Biochemist: The target is a cytosolic protein from Borreliaceae: MKEYYSLDLIFFSFNDNLIDRGILEYSTEPNIMAKASTEDRNFPIPSFRDPRTVVHIFDLEVSKGSFDYKLLTKLSNEQFYGNLSKAQKLKRLVFNDQMGLKIISNSAFFAEIPTRKYSADNDTVKFTIHAINCDVEKAS

The starting antibody Fv, numbered sequentially along each chain, is: VH: QVQLVQSGAEVKKPGASVKVSCKAFGYTSTKDIIHWVRQAPGQGLEWVGWISPNFNFQKYAQKFQGRVTMTRDTSISTAYMELSRLRSDDTAVYYCARDDRTRPSNPIDVWGQGTMVTVSS VL: DIQMTQSPSSVSASVGDRVTIACRASQDIDDDVNWYQQRPGKAPQLLIYAADNLESGVPSRFSGSGSGTDFTLTINSLQPEDFATYYCQQALFSPPTFGGGTKLEIK

This is the structural model for those sequences.
């Protein structure tokens, strides 16, 4: 009944493949918007992050044997072990959470070797995708 | 219980455009994908592209990139495929079809009746 | 794009015969193959999904098998309504791609 809860109200595609069966977590690196700094002064001053300098990060956790596991495993192996050029490794990514956040990139890629978790009940794999050069829309 | 009903047959001259409609009846999911697949007389099935009607995102086969546009009007549950700069080898039956993303292997389980598009001088 | 090579392109058979249709993917697609039946003048209809699962209402004389790159559709004891064209389709990678079809004709 709730197996799709994390992806029910969102659109996510990677290399024009829909990913709709797992848990998606979105974050940025760095995740700091601003901080106070003293640098070479006797008092703190604020500094503010330029939004264009962040990397957009999509963590996908999927059950072993699921459709998305099979798809993401093959795409990840093609990037890491295959014969793709640098340009061919960069894929189109589309994210729309229907709450005003929309992210499109033509430069998305797997950033990490997938992390595997083994348990008596359910084996899962986490895939981490980074997107750069993103077009980002915010809620109006 | 989903049913797809397409617009009627069309005859066009080379260089013209055609716009085929596909209206959905019955329950649909916000994640439904509508595929367009064509079949030239006596030939096999050829994928043209897909549209996510709710999110308005599309992917086109490379062969059709630049000549095909897929749109939708969600208020009347209708998807459209427009193919421009028609040539005689575009003569085919054009199907709309949806996949069921809740099932193993996302089968394309509902097909429209097809729309014959004939391109002749 | 994943190429799906289907064989034979046509087969002649009699009612009651057993027929096997093969489909080969250009790379490993696990069990993500769907099979469609198309009767003359009709739209394709889903027959088998995920290599070996019969669609609701499909007679048990149909079966599918395979994993990886090699897949088969088998029809036991052909009936008159089974004379049609059959297509395999890989479903794992975008874009979905179809085999060239196998026309099953009455002998």
């Amino acid at each position: 009944m709730k197996e799709y809860y994390s992806l029910d109200l969102i659109f996510f595609s990677f290399n024009d493949n829909l990913i709709d069966r797992g848990i998606l977590e979105y974050s940025t690196e760095p995740n700091i918007m601003a901080k106070a700094s003293t640098e070479d002064r006797n008092f703190p001053i604020p500094s503010f992050r330029d939004p264009r300098t962040v990397v957009h990060i999509f963590d996908l956790e999927v059950s072993k044997g699921s459709f998305d596991y099979k798809l993401l495993t093959k795409l990840s192996n093609e990037q890491f072990y295959g014969n793709l050029s640098k340009a061919q490794k960069l894929k189109r990514l589309v994210f729309n959470d229907q709450m005003g956040l929309k992210i499109i990139s033509n430069s998305a890629f797997f950033a990490e070797i997938p992390t595997r978790k083994y348990s008596a009940d359910n084996d899962t794999v986490k895939f981490t995708i980074h997107a750069i050069n993103c077009d980002v829309e915010k809620a109006s | 219980q989903v049913q797809l009903v397409q617009s009627g047959a069309e005859v066009k001259k080379p260089g013209a455009s055609v716009k085929v409609s596909c209206k959905a009846f019955g329950y649909t999911s916000t994640k439904d994908i509508i595929h367009w697949v064509r079949q030239a007389p006596g030939q096999g099935l050829e994928w043209v592209g897909w549209i996510s009607p709710n999110f308005n995102f599309q992917k086109y086969a490379q062969k059709f990139q630049g000549r095909v546009t897929m749109t939708r009007d969600t208020s009347i549950s209708t998807a459209y495929m427009e193919l421009s700069r028609l040539r005689s080898d575009d003569t085919a039956v054009y199907y709309c079809a949806r996949d069921d993303r809740t099932r193993p292997s996302n089968p394309i389980d509902v097909w429209g009746q097809g729309t014959m598009v004939t391109v002749s001088s | 794009d994943i190429q799906m090579t289907q064989s034979p392109s046509s087969v002649s058979a009699s009612v009651g015969d057993r027929v096997t249709i093969a489909c080969r993917a250009s790379q490993d697609i696990d069990d993500d193959v769907n099979w469609y039946q198309q009767r003359p003048g009709k739209a394709p209809q889903l027959l088998i999904y995920a290599a070996d699962n019969l669609e609701s209402g499909v007679p048990s004389r149909f079966s599918g098998s395979g994993s990886g790159t090699d897949f088969t559709l088998t029809i036991n004891s052909l009936q008159p309504e089974d004379f049609a064209t059959y297509y395999c389709q890989q479903a794992l990678f975008s874009p979905p791609t179809f085999g060239g079809g196998t026309k099953l004709e009455i002998k």

All structures and binding outcomes here are predictions from modelling, not measurements.

What does heavy-chain S105L do in the first round?

Structural biologist: It is predicted to bind far worse. This CDR-H3 serine only grazes target F67, and with leucine the antibody has no reliable placement. A branched side chain may fit poorly here, though so faint a contact explains little. The starting design stays.

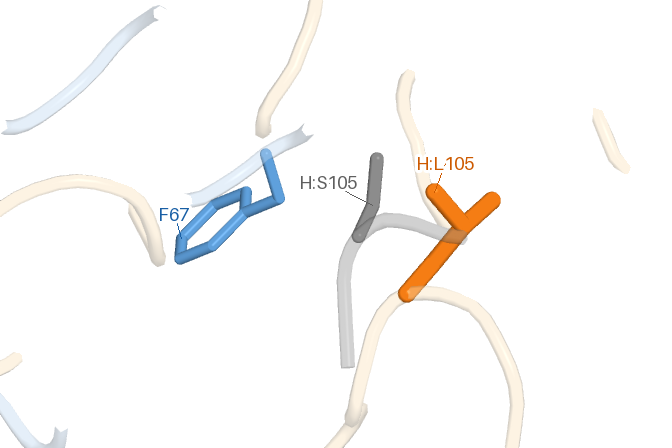
Heavy-chain S105L beside target F67, with the old side chain gray, the new one orange and target residues blue. Throughout, dashed lines are the polar contacts of just the one model drawn; the text counts only contacts that most of the models share.

Biochemist: What about light-chain L92H?

Structural biologist: Predicted binding is greatly reduced, so leucine stays. From CDR-L3, it rests against F67, K70, L71 and K74 on a target helix, whereas the histidine variant yields no trustworthy complex. I infer that a polar ring suits this patch poorly, since even the lysines offer nonpolar stems.

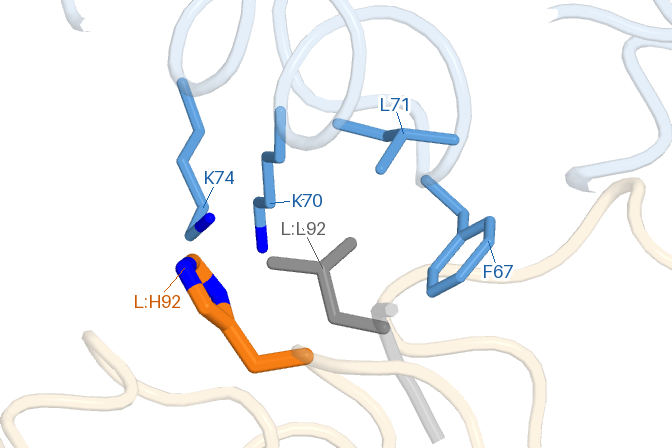
Light-chain L92H with target F67, K70, L71 and K74.

Biochemist: How do heavy-chain I33L and S105H fare together?

Structural biologist: They are predicted to strengthen binding, and both enter the best design so far. In CDR-H1, leucine meets target L18 as isoleucine does. The histidine brushes target K70 as well as F67. Elsewhere, heavy-chain K31 gains a hydrogen bond to the backbone of target I10, and heavy-chain W50 settles against target L18. The fit around L18 may improve, but neither substitution can take the credit alone.

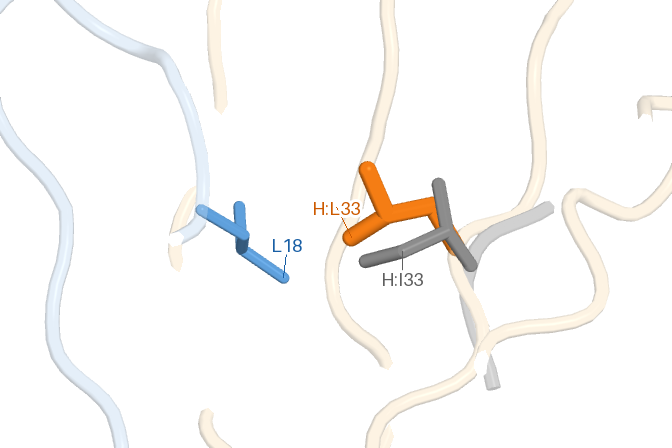
Heavy-chain I33L with target L18.

Biochemist: And light-chain D30L on that background?

Structural biologist: The modelled interaction gets much weaker, and the substitution is dropped. This CDR-L1 aspartate lies against target K70 and forms a salt bridge with it. With leucine, the binding arrangement becomes uncertain. Removing a negative charge that faces the target's lysines is a plausible cause.

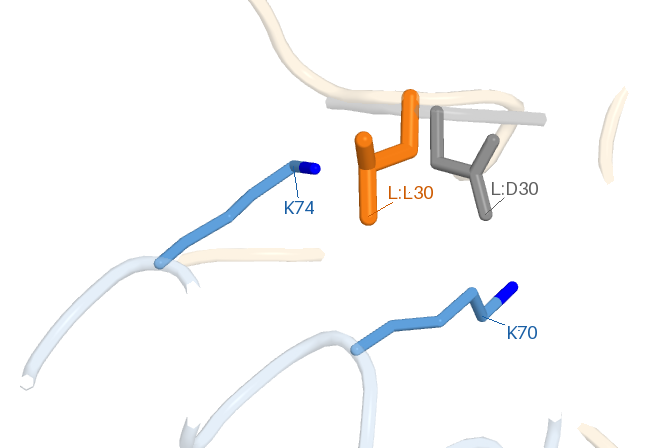
Light-chain D30L laid onto the earlier design's pose, with target K70 and K74.

Biochemist: What happens with heavy-chain K31R?

Structural biologist: Predicted binding is essentially unchanged. The CDR-H1 lysine hydrogen-bonds to the target backbone at L7 and I10 and touches D8 and D20. Arginine keeps only the D20 contact, which suggests that those hydrogen bonds add little overall. Lysine is retained.

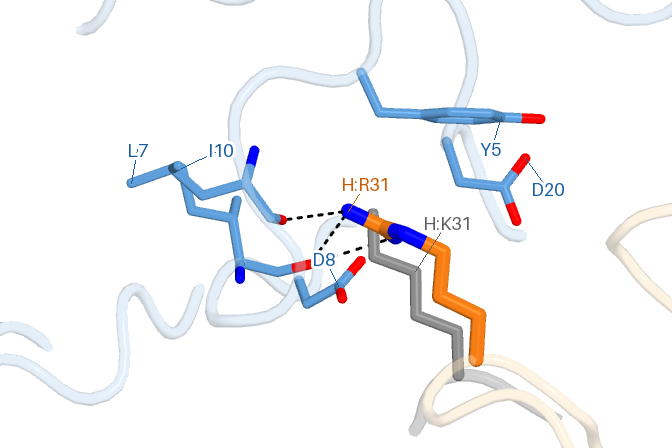
Heavy-chain K31R with target L7, D8, I10 and D20.

Biochemist: And its neighbour, heavy-chain T30S?

Structural biologist: That is predicted to be harmless. Both residues carry a hydroxyl, and both hydrogen-bond to the backbone of target D8. Threonine's extra methyl group seems dispensable, but with nothing gained, threonine stays.

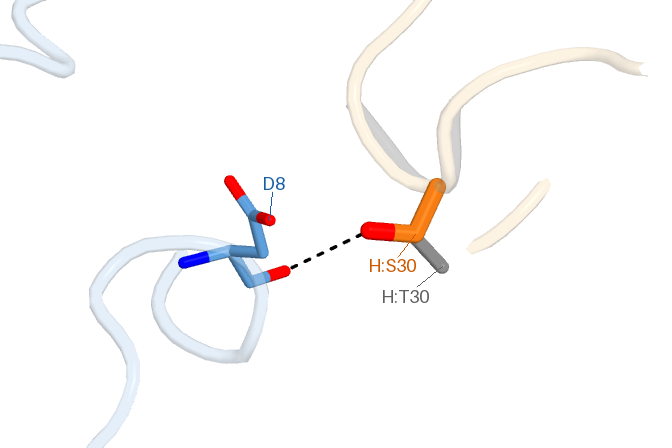
Heavy-chain T30S with target D8.

Biochemist: The next round brings heavy-chain F57E. How does it do?

Structural biologist: It is predicted to bind better and becomes the best design so far. The CDR-H2 phenylalanine lies across the target's strand residues F11, V94, N96 and K102. Glutamate gives up V94 but keeps F11, hydrogen-bonds to N96 and forms a salt bridge with K102. A carboxylate suits this partly polar surface, although the gain could come from removing the bulky ring as much as from the new bonds.

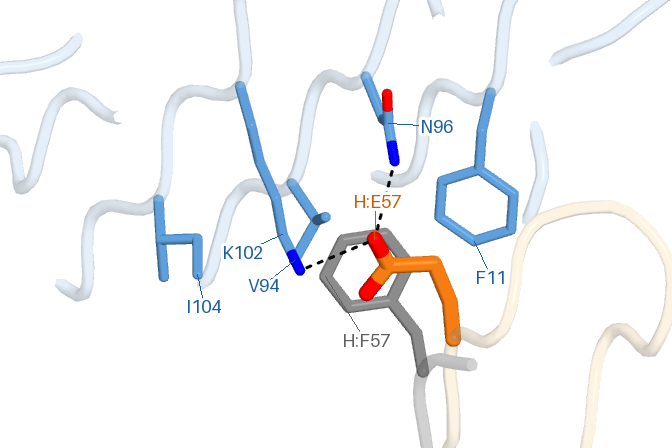
Heavy-chain F57E with target F11, V94, N96 and K102.

Biochemist: What comes of heavy-chain E57L with light-chain D32W?

Structural biologist: The pair is predicted to be very harmful, and neither is kept. Leucine cannot make the glutamate's bonds to target N96 and K102. Tryptophan puts a large neutral ring in place of a CDR-L1 aspartate that touches target F67 and pairs with K70. No dependable complex emerges, and this round cannot divide the blame.

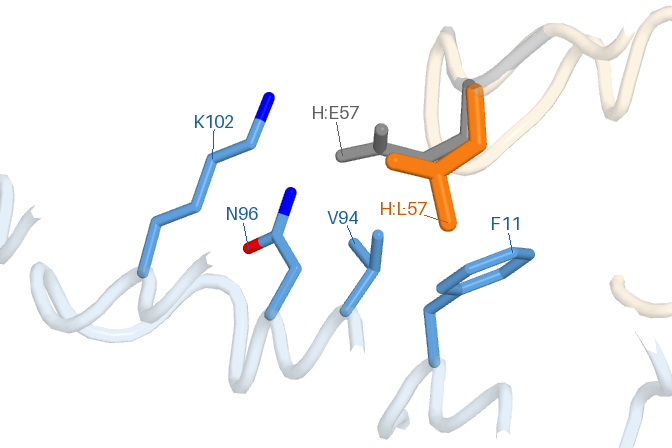
Heavy-chain E57L laid onto the earlier design's pose, with target F11, V94, N96 and K102.

Biochemist: How about heavy-chain E57V?

Structural biologist: The modelled interaction stays about as strong. Valine loses the bonds to target N96 and K102 and sits against F11 and V94. Nearby, heavy-chain W50 reaches target D16, heavy-chain F55 reaches target N96, and the backbone of heavy-chain Q58 hydrogen-bonds to target R92. These additions may compensate, so the salt bridge appears replaceable. Glutamate remains in the best design so far.

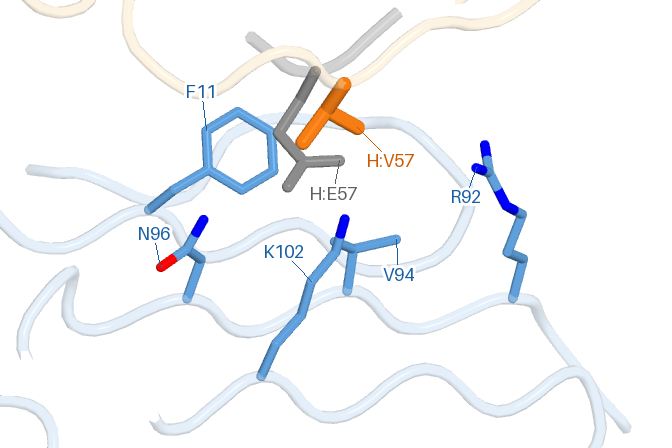
Heavy-chain E57V with target F11, R92, V94, N96 and K102.

Biochemist: What is the result for heavy-chain S52H?

Structural biologist: Predicted binding is improved, and histidine is carried forward. Both side chains contact target F11 from CDR-H2, while heavy-chain K31 loses touch with target D20. A ring may cover F11 more fully than serine can, but the contacts alone do not explain the gain.

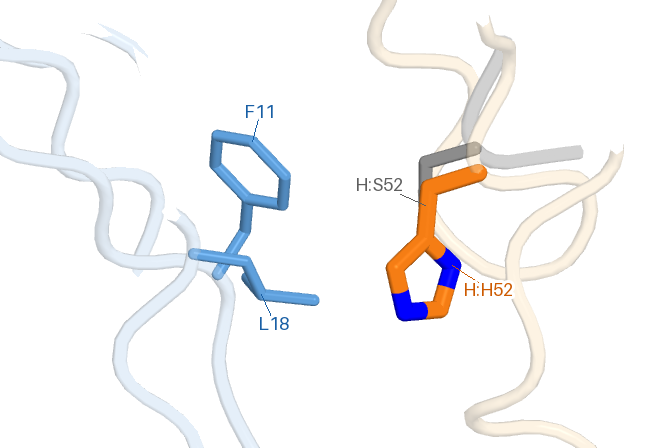
Heavy-chain S52H with target F11 and L18.

Biochemist: And heavy-chain R101L combined with light-chain F93T?

Structural biologist: Together they are predicted to weaken binding sharply, so both are discarded. The CDR-H3 arginine lies against target L18, hydrogen-bonds to that residue's backbone and forms a salt bridge with target D20. Its own backbone bonds to target R21, despite their like charges. The CDR-L3 phenylalanine nestles against target L71, K74 and L75. The variant cannot be placed with confidence, and the lost polar bonds, the lost aromatic surface or both could be responsible.

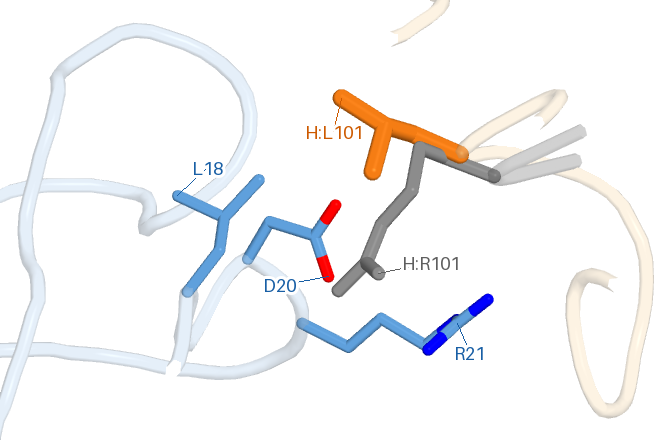
Heavy-chain R101L laid onto the earlier design's pose, with target L18, D20 and R21.

Biochemist: What follows from heavy-chain K31T plus light-chain D28G?

Structural biologist: That design is predicted to bind worse and is set aside. The lysine touches target D8, whereas threonine finds no lasting partner. In CDR-L1, glycine gives up the aspartate's salt bridge and only skims target K74. Light-chain D30 also switches its salt bridge from target K70 to K74. Poorer charge pairing along the helix may be the cost, but neither substitution is tested alone.

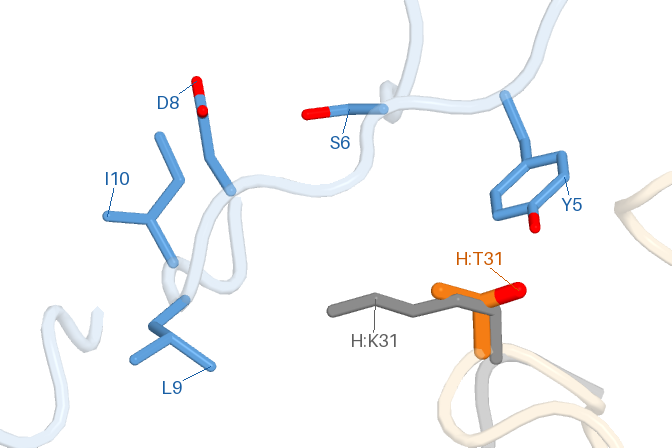
Heavy-chain K31T with target Y5, S6, D8, L9 and I10.

Biochemist: How does the round with heavy-chain F55L and light-chain L92V go?

Structural biologist: Predicted binding is much reduced, and neither is adopted. In CDR-H2, phenylalanine spans target L9, I10, F11 and Q98, while leucine reaches only F11 and Q98. In CDR-L3, valine keeps target F67 but loses L71 and K74. Heavy-chain K31 gains a hydrogen bond to the backbone of target D20, apparently too little to compensate. Both replacements are hydrophobic but smaller, so lost reach at either or both sites is the likely cause.

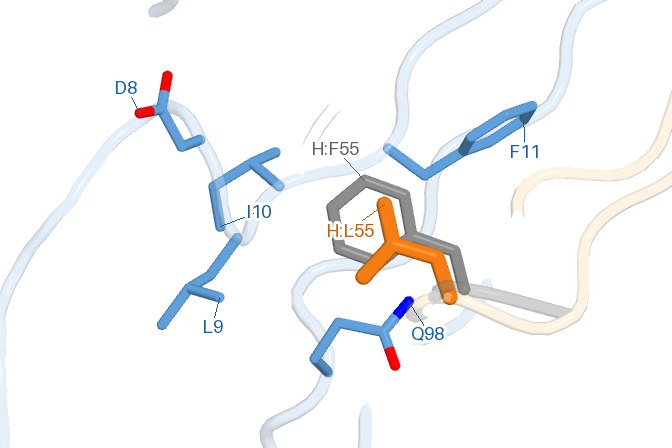
Heavy-chain F55L with target L9, I10, F11 and Q98.

Biochemist: What does heavy-chain T28I do?

Structural biologist: It is predicted to be harmless, with no benefit either. Neither side chain at this CDR-H1 position makes a persistent contact with the target, which probably explains the indifference. Threonine stays.

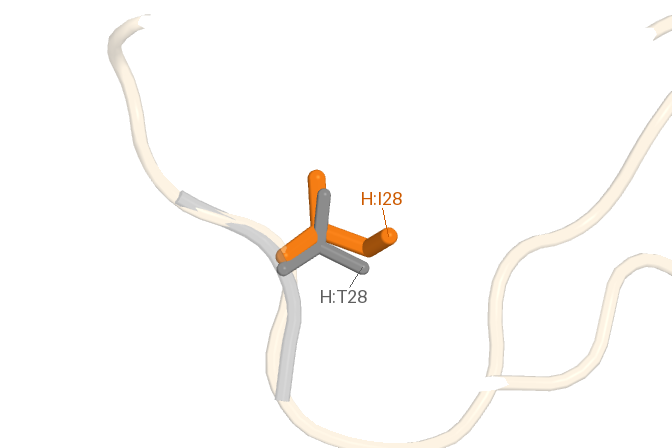
Heavy-chain T28I, with no target residue close enough to be drawn.

Biochemist: And heavy-chain E57L by itself?

Structural biologist: The modelled interaction gets far weaker, so glutamate is kept. Leucine loses the bonds to target N96 and K102 and rests on F11 and V94. Heavy-chain F55 adds contact with target N96, and heavy-chain R101 with target D20. Valine is tolerated with the same direct partners, so lost charge cannot be the whole explanation. Leucine's shape may matter, as may the absence of the valine variant's bond to target R92 or the histidine now at heavy-chain 52. Leucine could also account for the earlier paired loss, leaving the effect of light-chain D32W unknown.

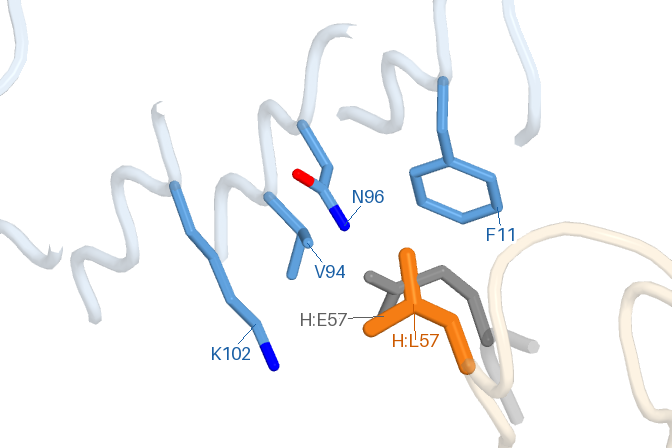
Heavy-chain E57L with target F11, V94, N96 and K102.

Biochemist: Which design is best overall?

Structural biologist: The one with heavy-chain I33L, S52H, F57E and S105H and an unchanged light chain. It is predicted to bind far better than the start, with a confidently modelled interface. Its sequence is: VH: QVQLVQSGAEVKKPGASVKVSCKAFGYTSTKDLIHWVRQAPGQGLEWVGWIHPNFNEQKYAQKFQGRVTMTRDTSISTAYMELSRLRSDDTAVYYCARDDRTRPHNPIDVWGQGTMVTVSS VL: DIQMTQSPSSVSASVGDRVTIACRASQDIDDDVNWYQQRPGKAPQLLIYAADNLESGVPSRFSGSGSGTDFTLTINSLQPEDFATYYCQQALFSPPTFGGGTKLEIK

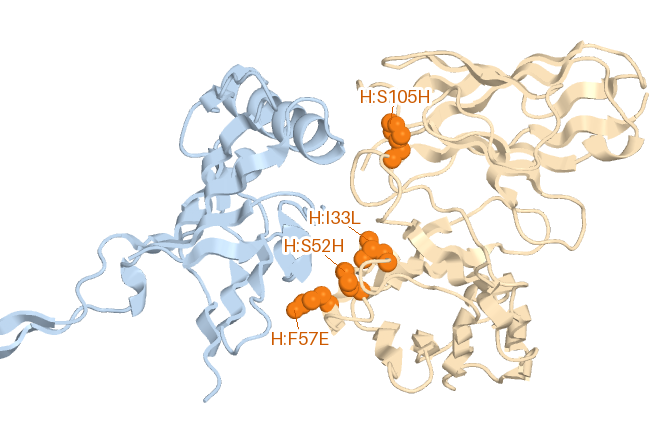
The whole final complex, with the target pale blue, the binder pale orange and side chains that differ from the start as orange spheres.

Biochemist: So what does this target want from a binder?

Structural biologist: Along the target helix from F67 to L75, the predictions favor hydrophobic side chains with enough reach, light-chain L92 and F93, beside acidic ones. Light-chain D28 pairs with target K74, and light-chain D30, D31 and D32 with target K70. The evidence is most direct for light-chain L92 and D30, each changed alone.

Around target F11, they favor histidine at heavy-chain 52, alongside the retained heavy-chain F55. Heavy-chain 57 does best with glutamate, facing target N96 and K102, or with valine. At the target's loop, the favored design sets heavy-chain L33 against L18, heavy-chain R101 against D20 and heavy-chain K59 against D16, though none of these contributions is isolated.

Heavy-chain 28, 30 and 31 tolerate the single substitutions tried. The predictions argue against leucine at heavy-chain 57 or 105, histidine at light-chain 92, removing acidic partners of the helix lysines, and shrinking heavy-chain F55 and light-chain L92 together.